Fitting a nanobody to a DUF6881 protein

The surface this nanobody covered, on a DUF6881 domain-containing protein from Undibacterium, combined two kinds of chemistry. Its strands carried aromatic and aliphatic side chains, while its loops were rich in negatively charged glutamates.

Target sequence: MKSKFVDQKLVRNMRYFQVDWLQENDEYPITIFAEIDDEGWEIRKIEVFRDRHKGFAENFEDEGETMLGEKPWPEIEVIVSDDQFKARELSSAEFESEWLKRFENS

Starting nanobody: QVQLVESGGGSVQAGGSLRLSCAASGSISEFYVMAWFRQAPGKGREGVAVIGRRGRYGDAVKGRFTISQDNAKNTLYLQMNSLKPEDTAMYYCAAVPFLGSRRPFRGTSAYDYWGQGTQVTVSS

Modelled complex:
């Protein structure tokens, strides 16, 4: 039986989303940018709040206003079935552009 | 629409245990973050526990209370062990869609849906 040797780049199958959350509670973000693995777990996340400040996370152990989710995402179709949410899939380049700006107020 | 109904409250002697349940209507499943709050007489509503991989707990209950969830039954639980008289309170289940950050542990305004509460009374 042959052992399979997989480069780290070849194992990663990430998807990227922008989700707009149409709600009136200032404790919640109005926009979420997320990097999601093939099991639905958040890998990196940016939250934009109504006053335009941002929170972000990239490690599960990050402590702060924004933390990686404690549950995997369902399929995006489930999320947008709730009319509070509108979503679009991003390219990796689009997500990285937002990630590079995570320290800026929007 | 989410509706939440707590049960399992009651009277117990100090040192005893209770398990609270929060039955959710609709699809409360994996899409919502759920939490337990409590309010003792004359006090504000305080966070008790928030569901998660490890859970988050208020300092007064760490090591004694365990939060869990059964998605197949749309039910949140709070196992309360080693109960103390200061645990006497009305206990509330709360929920919000999970896509935001982890909710402020003590922030009631971060939760959209609330149950009616179940009373827990711990006698010495």
């Amino acid at each position: 039986m042959k052992s399979k040797f997989v480069d780290q780049k070849l194992v990663r199958n990430m998807r990227y989303f922008q989700v707009d959350w149409l709600q009136e509670n200032d404790e919640y973000p109005i926009t979420i940018f997320a990097e999601i693995d093939d099991e639905g777990w958040e890998i990196r996340k940016i939250e934009v709040f109504r006053d335009r400040h941002k929170g972000f996370a990239e490690n599960f152990e990050d402590e702060g206003e924004t933390m990686l989710g404690e549950k995997p995402w369902p399929e995006i179709e489930v999320i947008v079935s709730d009319d509070q949410f509108k979503a679009r899939e991003l390219s990796s380049a689009e997500f990285e552009s937002e990630w590079l700006k995570r320290f800026e107020n929007s | 629409q989410v509706q939440l109904v707590e049960s399992g409250g009651g009277s117990v002697q100090a040192g005893g245990s209770l398990r609270l349940s929060c039955a959710a209507s609709g699809s409360i499943s994996e899409f919502y973050v759920m939490a337990w709050f409590r309010q003792a007489p004359g006090k504000g509503r305080e966070g008790v526990a928030v569901i998660g991989r490890r859970g988050r707990y208020g300092d007064a209950v760490k090591g004694r209370f365990t939060i869990s969830q059964d998605n197949a039954k749309n039910t949140l639980y709070l196992q309360m062990n080693s109960l103390k008289p200061e645990d006497t309170a009305m206990y509330y289940c709360a929920a919000v869609p999970f896509l935001g950050s982890r909710r402020p542990f003590r922030g009631t305004s971060a939760y959209d849906y609330w149950g009616q509460g179940t009373q827990v009374t711990v006698s010495s």

Numbering runs sequentially along each chain and follows no antibody scheme. All structures and binding effects described here were computed, and none has been checked by experiment.

At the start, the nanobody's first binding loop, CDR1, hydrogen-bonded to target K71, and CDR2 rested against target W41. CDR3 reached from target W21, W73 and F85 to Y28 and E70. Each mutant was built on the best design so far and compared with it.

The first mutant combined F31S in CDR1 with V96I in CDR3, and its predicted affinity was higher. F31 had lain against target I79 and F85, whereas the small serine only grazed target P74. Isoleucine kept valine's contact with target Y28. Elsewhere, binder R54 gained a backbone hydrogen bond to target E70, and binder R103 a salt bridge to target E63, which may have outweighed the lost packing. Both replacements were kept.

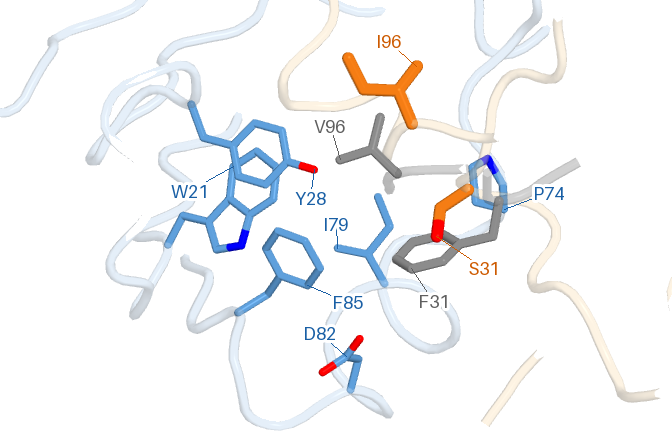
F31S and V96I near target Y28, P74, I79 and F85, with old side chains in gray, new ones in orange and target residues in blue. The close-ups each come from a single predicted structure, whose polar contacts are dashed; the discussion ignores those that don't recur across predictions.

P97N and G100P, both in CDR3, came out behind in the prediction. Position 97 gave up its packing against target W21 and Y28. The new proline at 100 met target W21, I32 and F85, but the nanobody shifted and CDR2 lost contacts with target F60 and E70. The local gain seems to have come at a cost across the interface, and the pair was dropped.

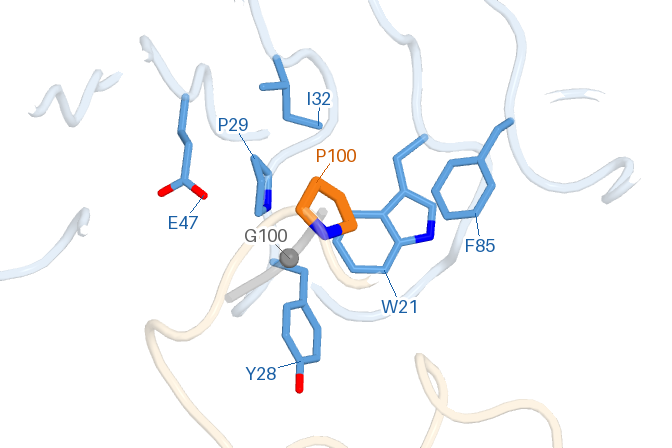
G100P with target W21, I32 and F85.

With I96T and L99V in CDR3, predicted affinity was lower. Threonine exchanged packing on target Y28 for a hydrogen bond. L99 had reached target V19, W21, I32, W73 and F85, but valine, a carbon shorter, retained only W21 and I32. Poorer filling of this hydrophobic patch was a plausible cause.

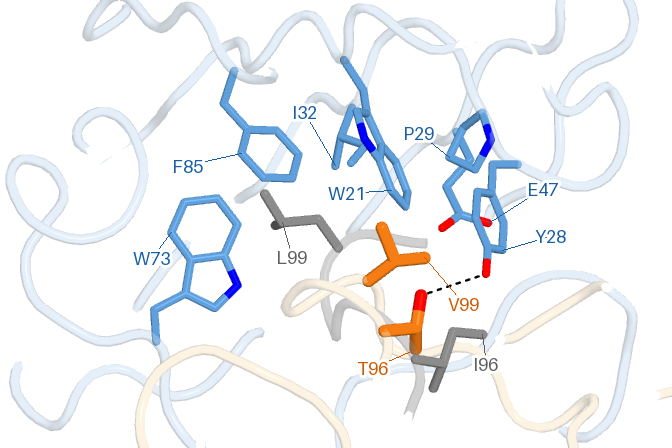
L99V and I96T among target W21, Y28, I32, W73 and F85.

The CDR2 replacements G52R and G55R put the next mutant far behind in the prediction. Both glycines had lightly brushed target E70, and the mutant could not be placed reliably on the target. Arginine might seem a natural partner for glutamate, but the loop may have needed glycine's small size or backbone freedom.

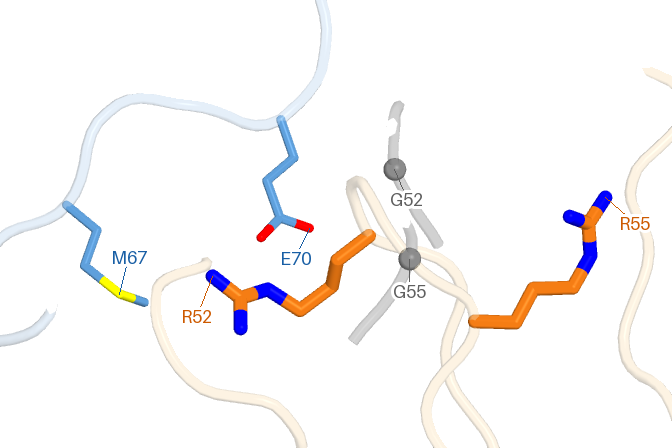
G52R and G55R with target M67 and E70.

Predicted affinity was higher with R102P and A110I in CDR3. R102 had hydrogen-bonded to the backbone of target E65, while proline leaned on target M67 and may have stiffened the loop. Position 110 lost its hold on target E27 and Y28. New hydrogen bonds appeared elsewhere, from binder Y32, R56 and G107 to target Q84, F60 and E27 respectively, so the benefit may have been indirect. This became the best design so far.

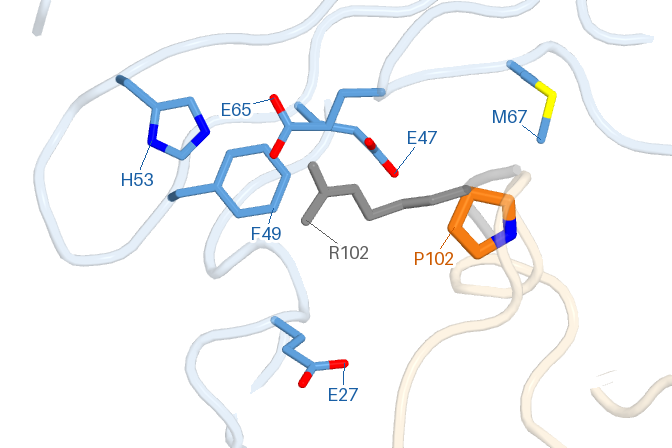
R102P with target E47, F49, E65 and M67.

Pairing R53W in CDR2 with R106H in CDR3 gave a much lower predicted affinity. R53 had rested on target W41 and F60 while its backbone bonded to target E70, and tryptophan managed only packing against E70. Histidine lost the contact R106 had made with target E27 and Y28. Neither ring appeared to substitute for arginine's long, flexible, charged side chain.

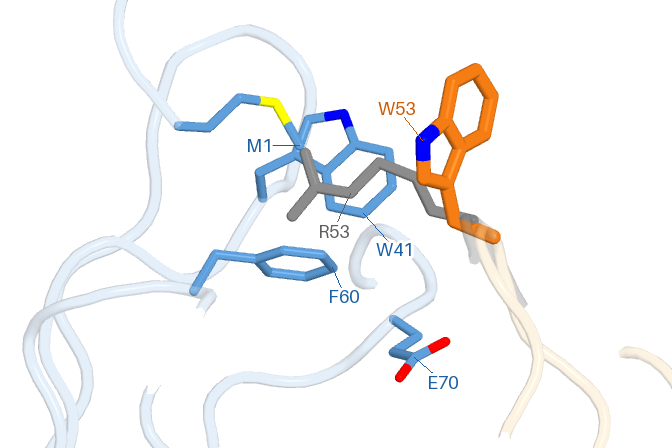
R53W with target W41, F60 and E70.

The mutant carrying Y32F in CDR1 and R54M in CDR2 came out far behind in the prediction. Phenylalanine kept the backbone bond to target K71 but had no hydroxyl to offer target Q84. Methionine held none of R54's contacts with target F60, E61 and E70, including the salt bridge to E61. Either loss of polar chemistry could have mattered.

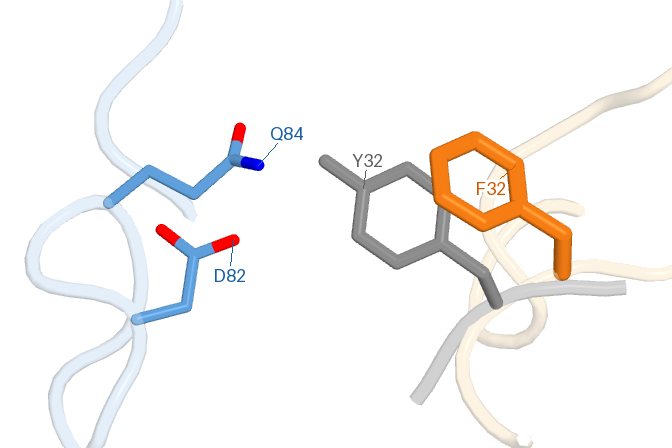
Y32F beside target D82 and Q84.

R56K in CDR2 and R103K in CDR3 left predicted affinity much lower. R56 had bonded to the backbone of target F60 and L68 and paired with target E70, whereas K56 found no lasting partner. Position 103 moved from target M67 to E65. Since charge was preserved, the difference may lie in arginine's broad guanidinium group, which can donate hydrogen bonds to several partners in one plane.

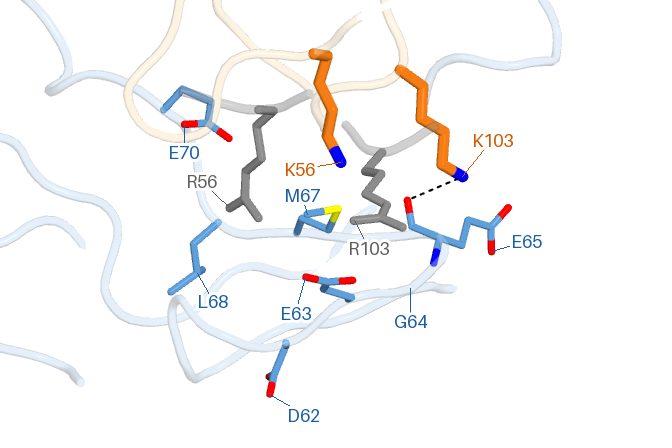
R56K and R103K along target E65, M67, L68 and E70.

Next came F98Y and G107F in CDR3, which fell far behind in the prediction. F98 had sat against target K71, W73 and P74, and the backbone of G107 had bonded to target E27 and Y28. No dependable binding arrangement emerged, so the contacts could not show whether the added hydroxyl, the added ring or both were responsible.

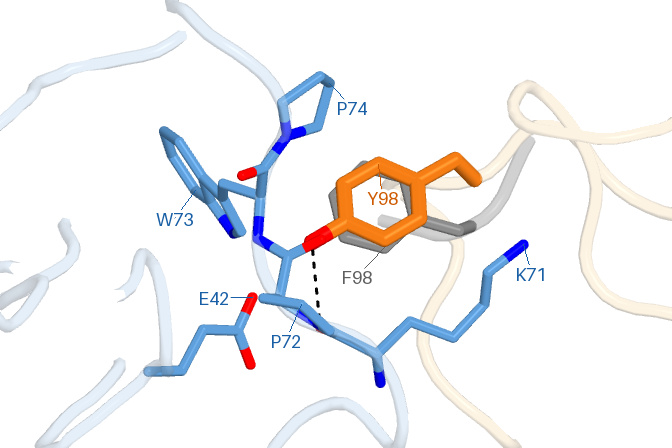
F98Y with target K71, W73 and P74.

Combining P97N with G107D in CDR3 made predicted affinity much higher. Asparagine kept proline's contact with target W21, added F85 and hydrogen-bonded to Q84. Aspartate retained a backbone bond to target Y28 and gained a hydrogen bond to N25. The nanobody shifted, bringing its R54 against target M67 and E70. P97N had lost in the company of G100P, a reminder that a paired result is no verdict on either member. Both replacements joined the best design so far.

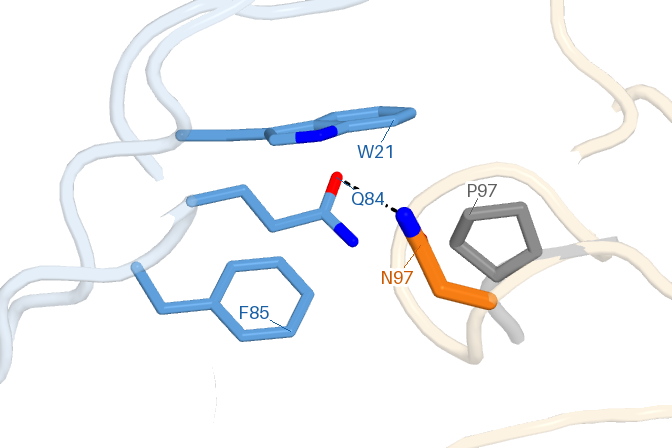
P97N with target W21, Q84 and F85.

G55A in CDR2 with G100P in CDR3 trailed that design by a wide margin in the prediction. Alanine lost glycine's backbone bond to target E70. Proline gained packing on target I32 and F85, but the nanobody moved, breaking bonds from its Y32 to target Q84 and from its R53 to the backbone of target E70. Restricting these glycines may have disturbed the fit of the loops.

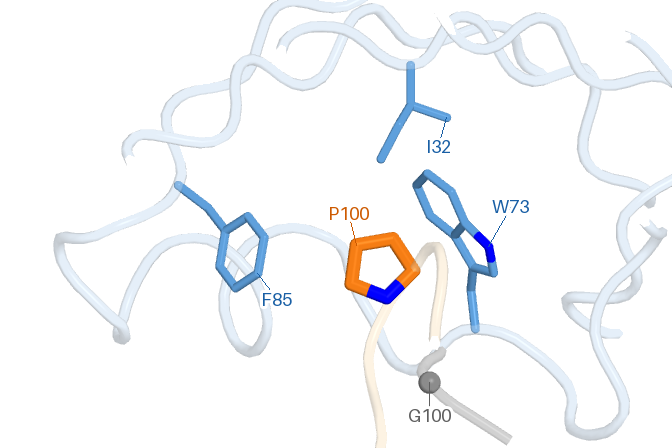
G100P near target I32, W73 and F85, with the old binder overlaid on the new pose.

When G100P was paired with R106K, also in CDR3, predicted affinity was much lower. Proline settled against target W21, I32 and F85, where glycine had made little contact, and the binding position changed again. Lysine preserved neither R106's salt bridge to target E27 nor its packing on E27 and Y28, suggesting that a positive charge alone was insufficient.

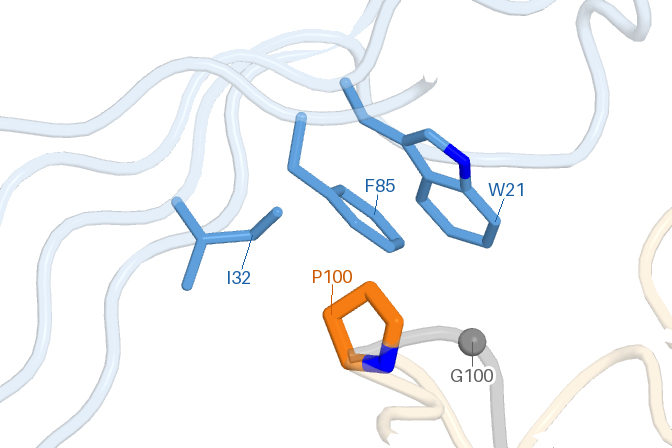
G100P near target W21, I32 and F85, with the old binder superimposed on the new pose.

G58A in CDR2 and P104L in CDR3 came out far behind in the prediction. Neither position touched the target consistently before or after, so direct contacts did not explain the result. The nanobody did shift, and its R54 lost contacts with target M67 and E70. Glycine and proline strongly influence backbone shape, and one or both may have positioned other residues.

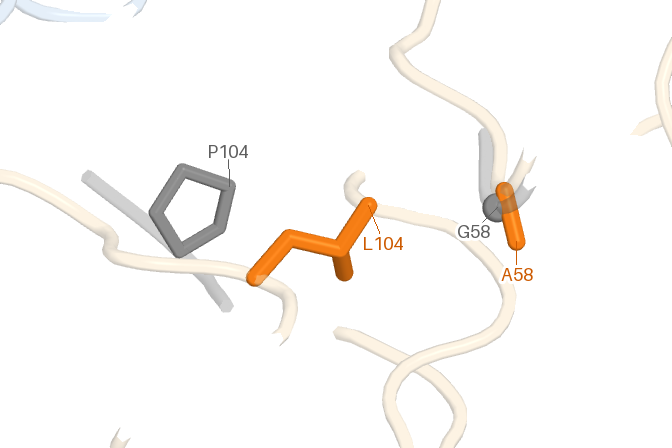
P104L and G58A, with the old binder overlaid on the new pose and no target residue near enough to draw.

Predicted affinity was much lower for the CDR3 pair R106H and D107Y. Arginine had engaged target E27 and Y28, and aspartate had bonded to target N25 and Y28. In the shifted complex, neither new ring stayed in contact, apparently releasing this part of CDR3 from the target loop.

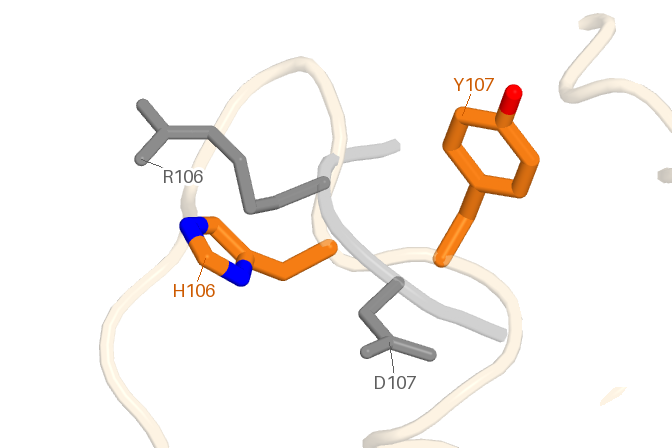
D107Y and R106H, with the old binder placed on the new pose and no target residue within drawing range.

A mutant with S29I in CDR1 and R103K in CDR3 landed far behind in the prediction. S29 had only skimmed target V78, but R103 by now lay against target Y28 and F49, formed a salt bridge with E47 and bonded to the backbone of E65. Disrupting that network was a possible cause, although the mutant's placement was too uncertain to tell.

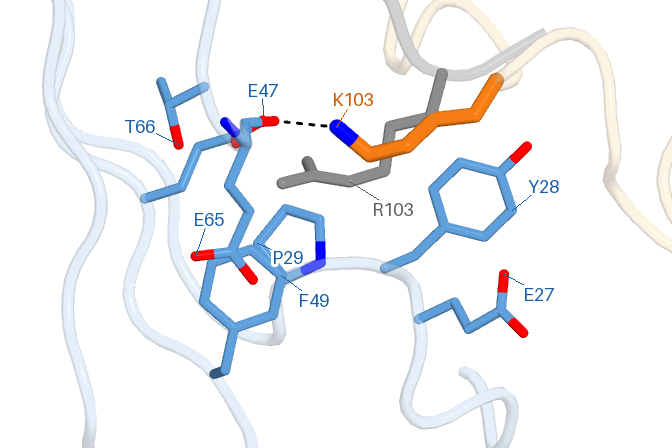
R103K with target Y28, E47, F49 and E65.

R106S and D107E in CDR3 yielded a much lower predicted affinity. Serine lost arginine's contacts with target E27 and Y28. Glutamate kept aspartate's charge but lost its bonds to target N25 and Y28, and merely brushed E27. Its extra length may have spoiled the geometry, or it may have missed the support of the neighboring arginine.

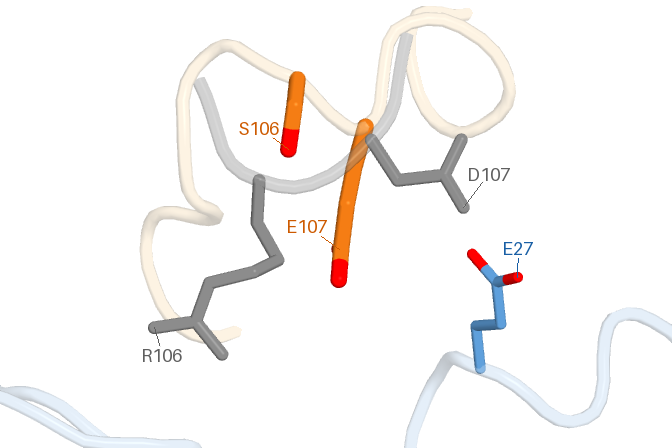
D107E and R106S near target E27, with the old binder overlaid on the new pose.

With R54E in CDR2 and R106L in CDR3, the design came out far behind in the prediction. R54 had engaged target F60, M67 and L68 and formed a salt bridge with E70, while R106 had paired with target E27. There was no trustworthy model of the new complex, but reversing one charge and removing another probably suited these acidic loops poorly.

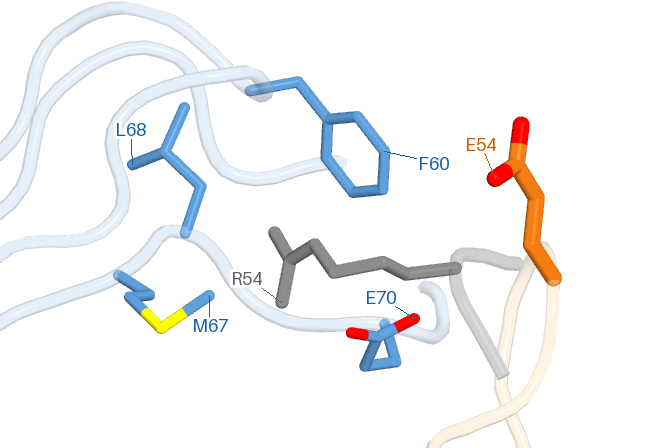
R54E near target F60, M67, L68 and E70, with the mutant overlaid on the earlier design's pose.

The CDR3 replacements N97I and R103K made predicted affinity much lower. Isoleucine found hydrophobic partners in target V78, I79 and F85, but its side chain could not reproduce asparagine's bond to Q84. Lysine traded the whole R103 network for a bond to the backbone of target E27. The nanobody shifted, and its F98 left target W73.

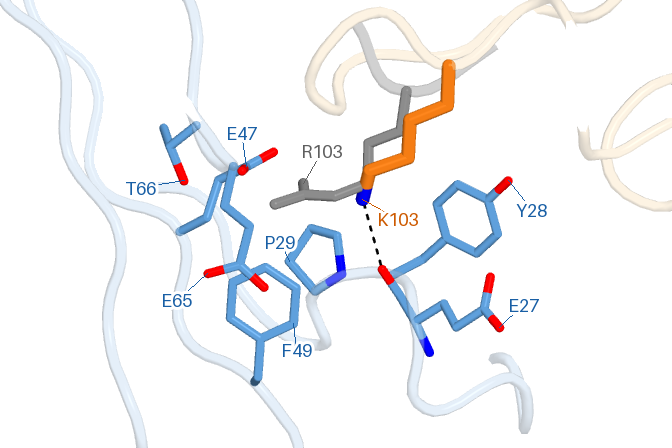
R103K among target E27, Y28, E47 and F49.

N97F together with S109E, both in CDR3, came out far behind in the prediction. Phenylalanine still lay against target W21 and F85 but made no bond to Q84, and glutamate lost serine's bond to target N25. The binding position moved as well, suggesting that small polar residues at one or both sites helped align the loop.

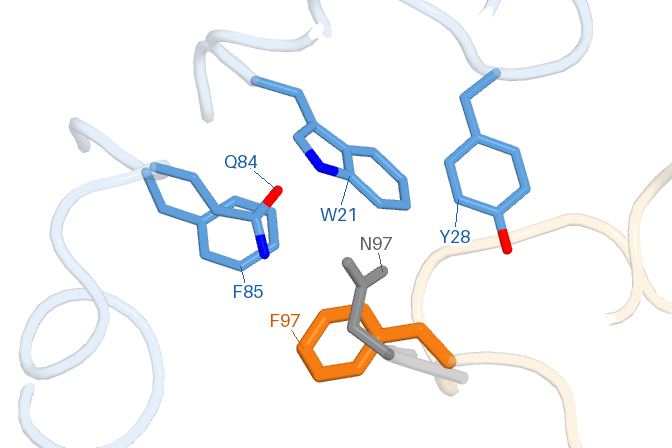
N97F with target W21, Y28, Q84 and F85.

The best design overall was the one reached with P97N and G107D, which also carried F31S, V96I, R102P and A110I. Its predicted affinity was much higher than that of the starting nanobody, and its interface was modeled with confidence.

Final nanobody: QVQLVESGGGSVQAGGSLRLSCAASGSISESYVMAWFRQAPGKGREGVAVIGRRGRYGDAVKGRFTISQDNAKNTLYLQMNSLKPEDTAMYYCAAINFLGSPRPFRDTSIYDYWGQGTQVTVSS

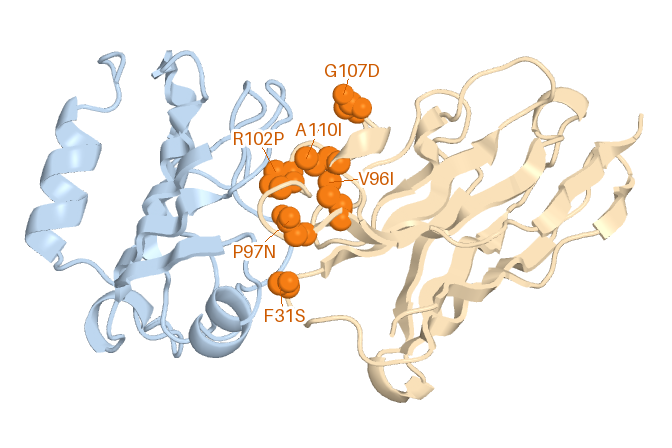
The whole final complex, with the target in pale blue, the binder in pale orange and side chains that differ from the start as orange spheres.

The predictions favored a hydrophobic center with well-placed polar residues around it. Binder F98 supplied an aromatic ring for target W73, P74, I79 and F85, and binder L99 had the aliphatic reach for target V19, W21, I32 and F85. Binder Y32, N97 and D112 hydrogen-bonded to target Q84. The short polar side chains of binder D107 and S109 suited target N25, and binder I110 ended up against target W21, N25 and Y28.

For the target's acidic regions, the predictions favored arginines that could pack as well as make polar contacts. Binder R53 and R54 lay along target F60 and E70, binder R103 joined target Y28, E47 and F49, and binder R106 met target E27 and Y28.

Because replacements always came in pairs, lessons about single positions remain inferences. Within that limit, the predictions argued against replacing those arginines, even with lysine at binder positions 103 and 106, and against shortening L99 or giving up the hydrogen bonds to target Q84 and N25. They also favored keeping the binder's glycines at 52, 55, 58 and 100 and its proline at 104. Every mutant with proline at 100 gained local packing yet had lower predicted affinity, so this target appeared to favor loop shapes that let the hydrophobic center and the surrounding polar contacts engage together.